Mutating a minibinder against archaeal ACR

The target was the archaeal protein ACR, possibly a single domain of it: MIDLFRGGTRLCTADVADTFFSRFRGLMLKSGLAEDEGLLIEYSQHLGSKSVHGFFMRFPLDLVFIDSDKRVVEIAELRQWRIYNPRADCRWVLELNAGFAERHGLKVGDVLSFSA

The starting design was a 72-residue minibinder with three helices: SPEEEMEENMKQFVENFKADMKEAVKEKKKKEGSKKSEKELEEEYMAFFMAYVGPYPGNPEAAKRLIELLKQ

A model of the two together, with the target as the first chain:
């Protein structure tokens, strides 16, 4: 797991998904997340689809899309059994509890710090 | 309608899963020199996925339909 920061403030601790199964599995079947818990998915440079799916999910998510400069470029909600297709160019997606971005004032343009 | 939207989402999921799986199989075969065919490796990935989602406690009709689409 790694910590993600905005400025000097820790936002969350996330597991990293960087393989086919870990990226595709995501948080499927999981009963929930703690408020400061997330999953950081790193997109493969060889695979073209950046879609995020909610299939087999038990709860909704906030999706925070992050570009290669570690800047938040897009934020969306993902409901169970839905697909979200990001519009912005991104290298990671951070999956968090639904409503996290609003509760913590996380917005497009924020620059994050993390070692991934 | 909600039913048509769900069906479209399922088909998109299946398309993405199969495309990503095929690429992952090619990489595995290339790196590891497996003597199994790409088809055999795809079947193993599919079987693993089916086993992984088997205990899902929610929405049995959606899960059943998705599994049907994956097997086509």

The site on the target was rich in aromatic residues. Phe20, Phe21, Phe24 and Arg25 lay in helices, while loops supplied Met28, Leu29, the stretch from His46 to Ser51, His53, Phe55, Phe56, Trp81, Arg82 and Ile83. All structures and outcomes here were computed, so each verdict came from a prediction and none from an assay. Each variant was made from the best design so far, initially the starting design, and compared with it.

1. The N9Q variant was predicted to bind about as well as the starting design. In helix 1, Asn9 had rested against target Phe55. The longer glutamine also reached target Arg82 and Ile83, hydrogen bonding to the latter's backbone. These extra contacts brought no clear benefit, and Asn9 stayed.

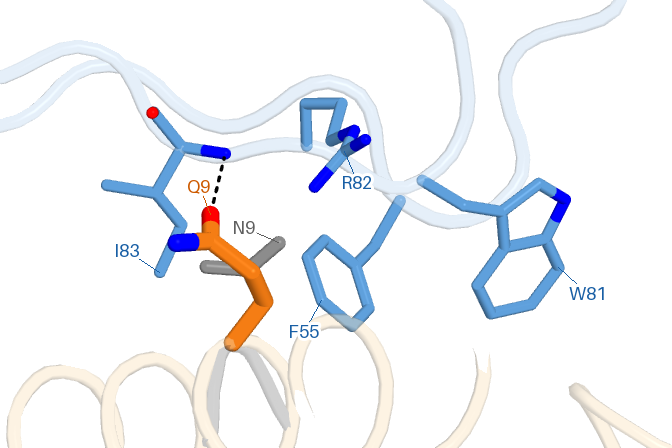
N9Q beside target Phe55, Trp81, Arg82 and Ile83, with the old side chain gray, the new one orange and target residues blue. Dashes in these pictures mark polar contacts in a single prediction; the description keeps to bonds found in a majority of the models.

2. The predicted consequence of N9Y, Y56R and P57F was greatly weakened binding. Besides replacing Asn9, this variant altered the binder's loop, where Tyr56 had lain against target Leu29, Phe56 and Trp81 and Pro57 against target Arg58. The new complex could not be placed reliably, leaving the cause unresolved. The mutations were dropped.

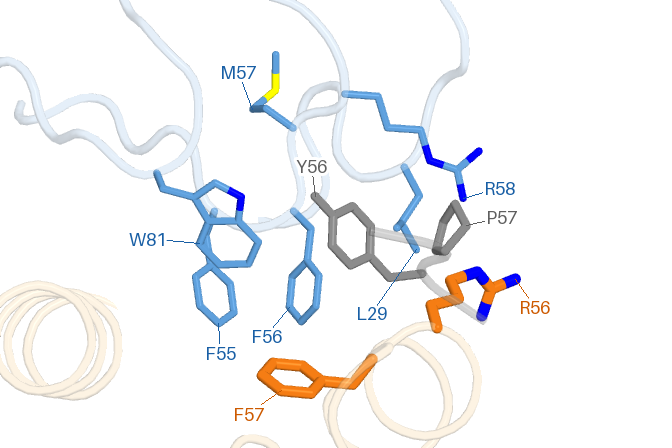
Y56R and P57F near target Leu29, Phe56, Arg58 and Trp81.

3. The variant with E5Q, Y45W and A62W was modelled to bind about as tightly as the best design so far. Gln5 gave up helix 1's salt bridge to target Arg82. Trp45 in helix 2 still met target Phe20 and Phe21, and Trp62 in helix 3 still met target Trp81. Both sites apparently had room for large rings, but nothing was adopted.

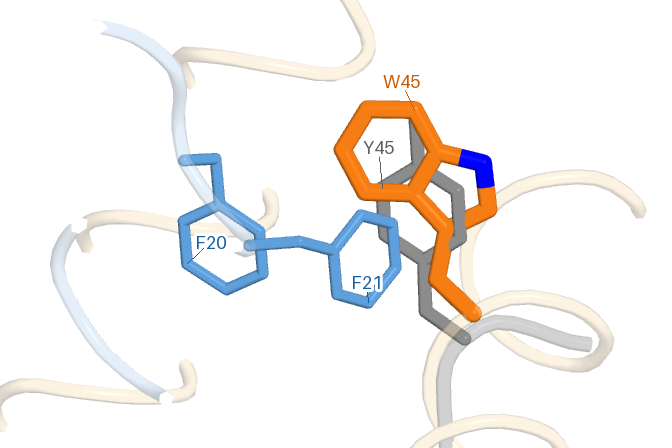
Y45W beside target Phe20 and Phe21.

4. The L66F mutant looked like a step backward in the prediction. Leu66, in helix 3, had nestled against target Phe55 and Phe56. A rigid ring may have fitted there less easily, though the modelled arrangement was too uncertain to show it. Leucine was retained.

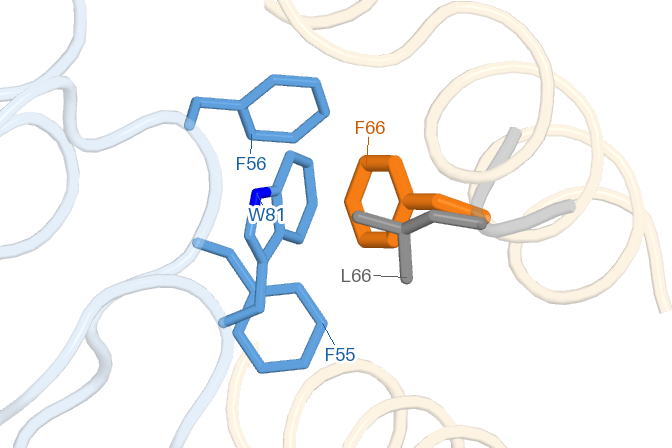
L66F near target Phe55, Phe56 and Trp81.

5. With R65K, the modelled complex seemed just as tightly bound. Neither arginine nor lysine at this helix 3 position touched the target consistently, and the positive charge was preserved, which probably explained the indifference. Arg65 remained.

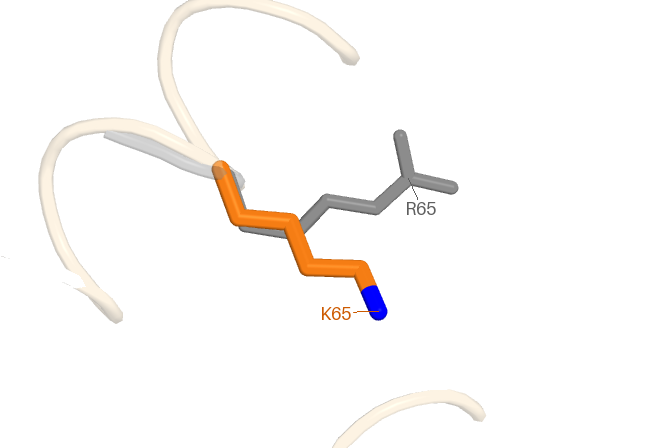
R65K, with no target residue close enough to be drawn.

6. After N16A, Y56F and A63S, computed binding moved downward. The binder's new Phe56 kept its nonpolar partners but, lacking a hydroxyl, lost hydrogen bonds to target Trp81 and the Met57 backbone. In helix 3, polar Ser63 only grazed target Phe56, where alanine had packed. Position 16 in helix 1 made marginal contact before and after. No single cause could be separated, and the set was discarded.

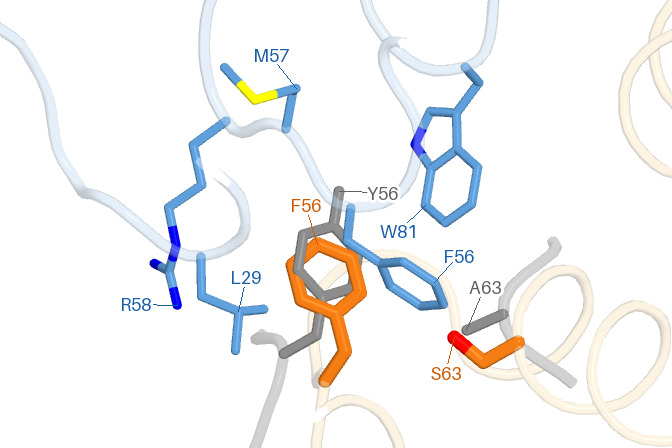
Y56F and A63S near target Leu29, Phe56, Met57 and Trp81.

7. The F13Y variant was expected to bind less well. Phe13 of helix 1 had sat among target Phe24, His53 and Phe55. An added hydroxyl might have crowded this pocket or been buried without a partner, but no dependable structure emerged to test either idea. The mutation was not kept.

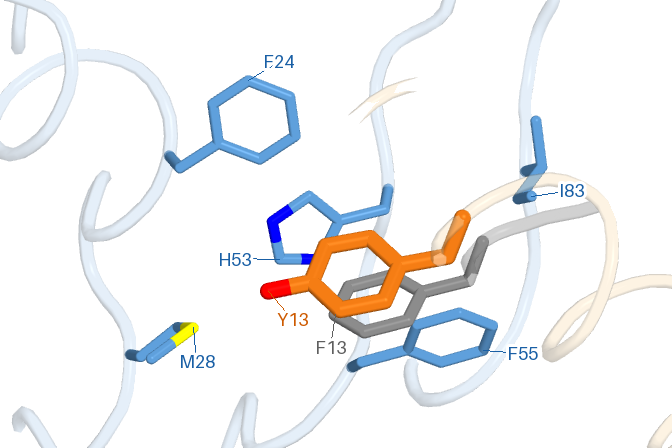
F13Y among target Phe24, Met28, His53 and Phe55.

8. Combining M21F, V53L and Y56R weakened predicted binding. Phe21 in the binder's first helix kept methionine's contact with target Phe20, and Leu53 in helix 2 touched target Phe24 as well as Phe56. Arg56, however, lost tyrosine's hydrogen bonds and its contact with target Trp81. A charge beside nonpolar residues may have been costly, but helix 1 also lost contacts with target Phe55 and Ile83. The starting design stood.

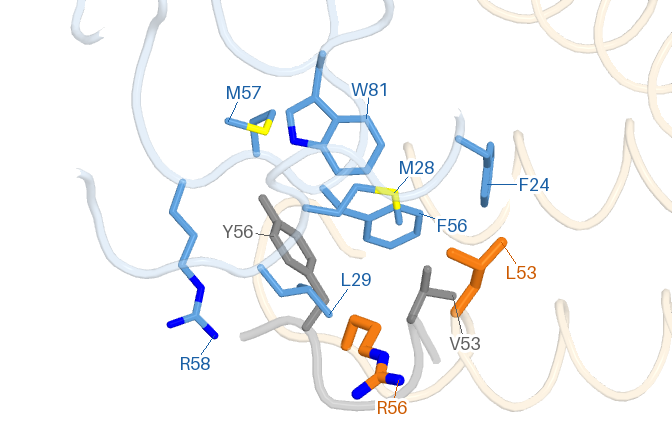
Y56R and V53L near target Phe24, Leu29, Phe56 and Trp81.

9. The variant carrying F13L, Y52I and P55E was predicted to bind far more tightly than the best design so far. Leu13 retained all three of phenylalanine's partners with less bulk. In helix 2, Ile52 kept target Arg25 and Met28 but released Leu29. Glu55 packed on that leucine, which proline had only brushed, and formed a salt bridge with target Arg25. Binder Asn9 and Asn16 gained hydrogen bonds to the target's Trp81 backbone and Ser51, respectively, suggesting that helix 1 had settled better. Credit could not be divided, and all three mutations were carried forward.

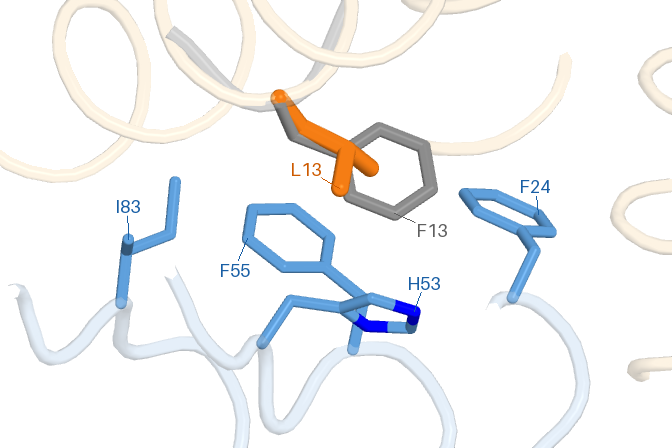
F13L among target Phe24, His53, Phe55 and Ile83.

10. The D20N mutant looked like an improvement in the model. Asp20 in helix 1 had touched target Phe20 and Leu47. Asparagine kept both contacts and hydrogen bonded to the backbone of target Gly48 and Ser49. A neutral amide can donate hydrogen bonds as well as accept them, which plausibly suited this loop better than a carboxylate. This became the best design so far.

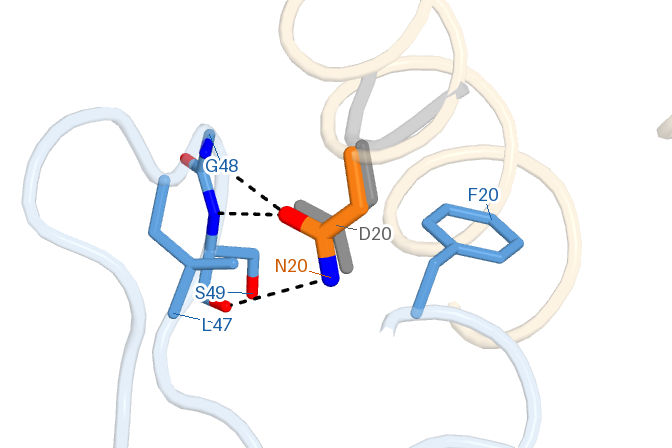
D20N beside target Phe20, Leu47, Gly48 and Ser49.

11. With F17W, E23D and E55M, the predicted complex seemed more loosely bound. In helix 1, Trp17 still touched target Phe20 and Phe24, but neighboring Leu13 lost the latter. The shorter Asp23 traded contact with target Leu47 for a hydrogen bond to the Gly48 backbone. Uncharged Met55 could not maintain the salt bridge to target Arg25. Any of these might have mattered, and none was kept.

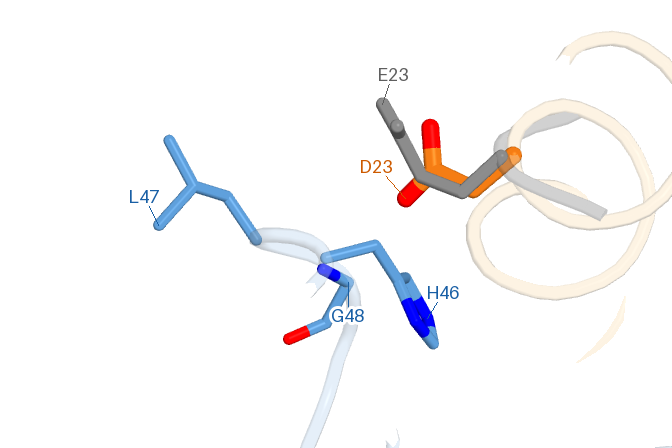
E23D beside target His46, Leu47 and Gly48.

12. Following L13W, computed binding fell sharply. Tryptophan met the same target residues as leucine and even hydrogen bonded to His53. Elsewhere, binder Phe17, Ala19 and Glu55 lost contacts with target Phe20, Gly48 and Arg25, respectively, although other contacts formed. The large ring may have shifted the binder's seating. Leu13 stayed.

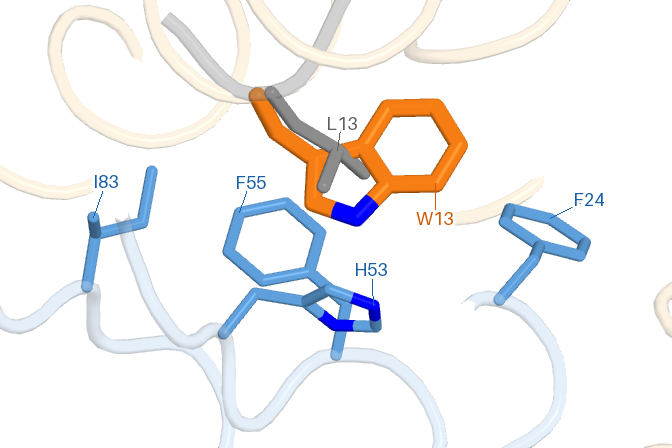
L13W among target Phe24, His53, Phe55 and Ile83.

13. The Y56A variant was predicted to bind better. The loop tyrosine, by now without its original hydrogen bonds, had touched target Leu29, Phe56 and Trp81, whereas alanine touched only Phe56. Binder Ala63 regained contact with that ring, and the salt bridge from Glu55 disappeared. The contacts did not readily explain the gain, though removing bulk may have let helix 3 settle. Ala56 was carried forward.

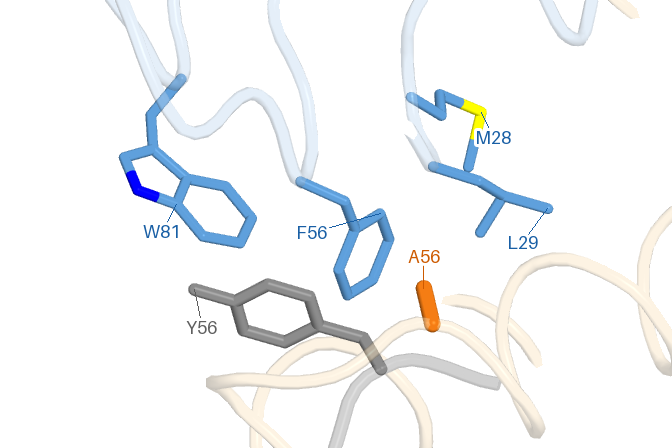
Y56A near target Met28, Leu29, Phe56 and Trp81.

14. Together, Y45F, N59Y and A62I preserved predicted binding. Phe45 held target Phe20 but lost Phe21. Tyr59 in the loop and Ile62 in helix 3 each added target Phe56 to an existing contact with Trp81, while binder Ala63 lost it. Packing seemed merely redistributed, and the best design so far was unchanged.

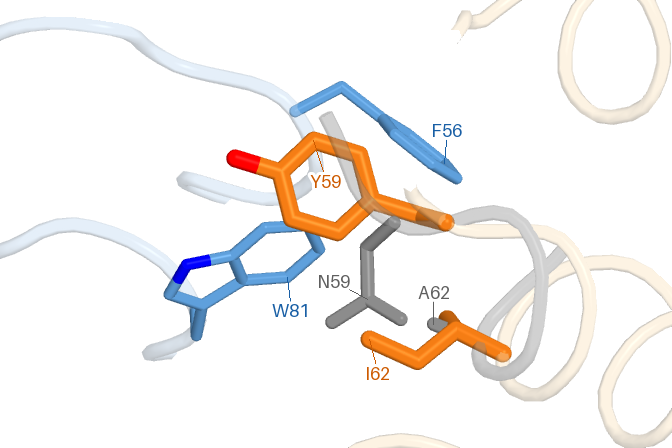
N59Y and A62I beside target Phe56 and Trp81.

15. The variant with N16Q, Y45N and A63S was modelled to bind much less tightly. Gln16 hydrogen bonded to the backbone of target Ser51, replacing asparagine's bond to that residue. Asn45 lost target Phe20, and Ser63 again only skimmed target Phe56. Putting small polar groups against aromatic surfaces was a plausible cause, though not an isolated one. All three were dropped.

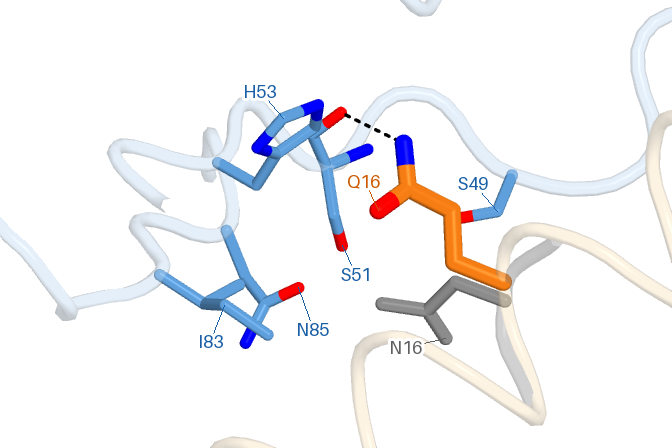
N16Q near target Ser49, Ser51, His53 and Ile83.

16. The A19I mutant looked like a wash in the prediction. Both side chains at this helix 1 position touched only target Gly48, which presumably offered little surface for isoleucine's extra carbons. Ala19 was retained.

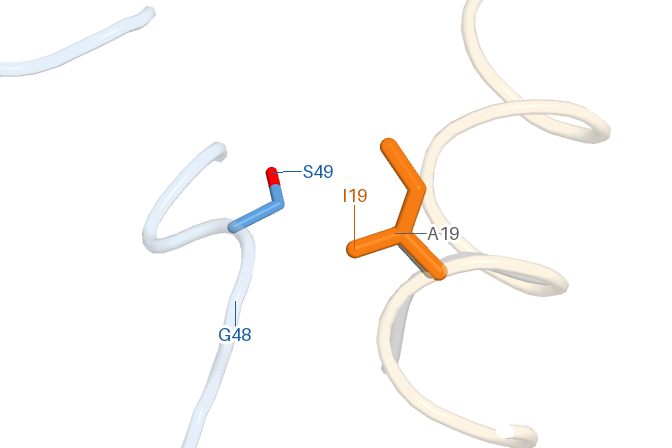
A19I beside target Gly48 and Ser49.

17. With A24V, Y45Q and V53R, the computed complex seemed far more loosely bound. Val24 in helix 1 kept alanine's contact with target Phe20, but Gln45 lost that partner. Arg53 found no stable contact where valine had met target Phe56, and binder Ile52 slipped off target Phe24 and Arg25. Helix 2 probably needed a more hydrophobic face, and the set was discarded.

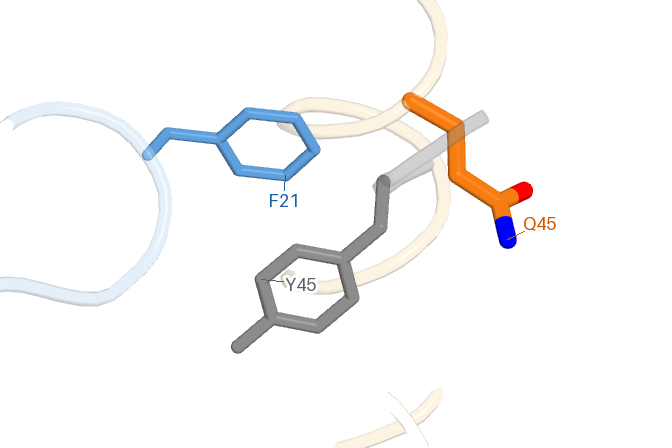
Y45Q beside target Phe21, with the old binder laid onto the new pose.

18. After L13I, predicted binding dropped steeply. Isoleucine kept target Phe24, His53 and Phe55 and added Ile83, so the contacts offered little explanation. It matches leucine in size but branches nearer the backbone, which may have suited the helix or the pocket poorly. Leu13 was kept.

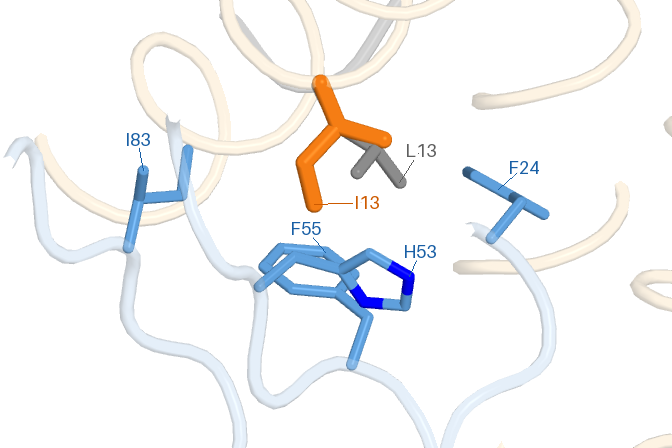
L13I among target Phe24, His53, Phe55 and Ile83.

The best design overall was variant 13, which combined F13L, D20N, Y52I, P55E and Y56A. Its interface was modelled with confidence, and it was predicted to bind far better than the start.

Its sequence was: SPEEEMEENMKQLVENFKANMKEAVKEKKKKEGSKKSEKELEEEYMAFFMAIVGEAPGNPEAAKRLIELLKQ

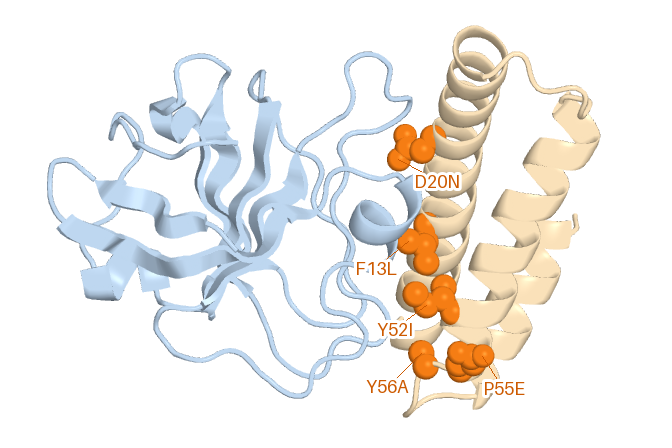
The whole final complex, with the target pale blue, the binder pale orange and side chains that differ from the start as orange spheres.

For this target, the predictions favored well-fitted hydrophobic side chains over sheer contact. Binder position 13, facing target Phe24, His53 and Phe55, was particularly selective: the best design had leucine, while tryptophan and isoleucine did far worse, and tyrosine fell short of phenylalanine. Leucine was preferred to phenylalanine at binder position 66, against target Phe55 and Phe56, and alanine to tyrosine at loop position 56.

Binder Phe17, Tyr45, Phe48, Phe49, Ile52 and Val53 covered the target's Phe20, Phe21, Phe24, Met28 and Phe56. Variants with an aromatic residue at binder position 45 could hold their ground, whereas those with an amide there, arginine at 53 or 56, or serine at 63 all fared worse, though always alongside other mutations.

Along the target's loops, the predictions favored neutral hydrogen bonding, most clearly from binder Asn20 to the Gly48 and Ser49 backbone, with Asn9 and Asn16 adding further bonds. Neither the salt bridge to target Arg25 nor the one to Arg82 appeared essential, and extra bulk at binder positions 19, 59 and 62 brought no evident gain.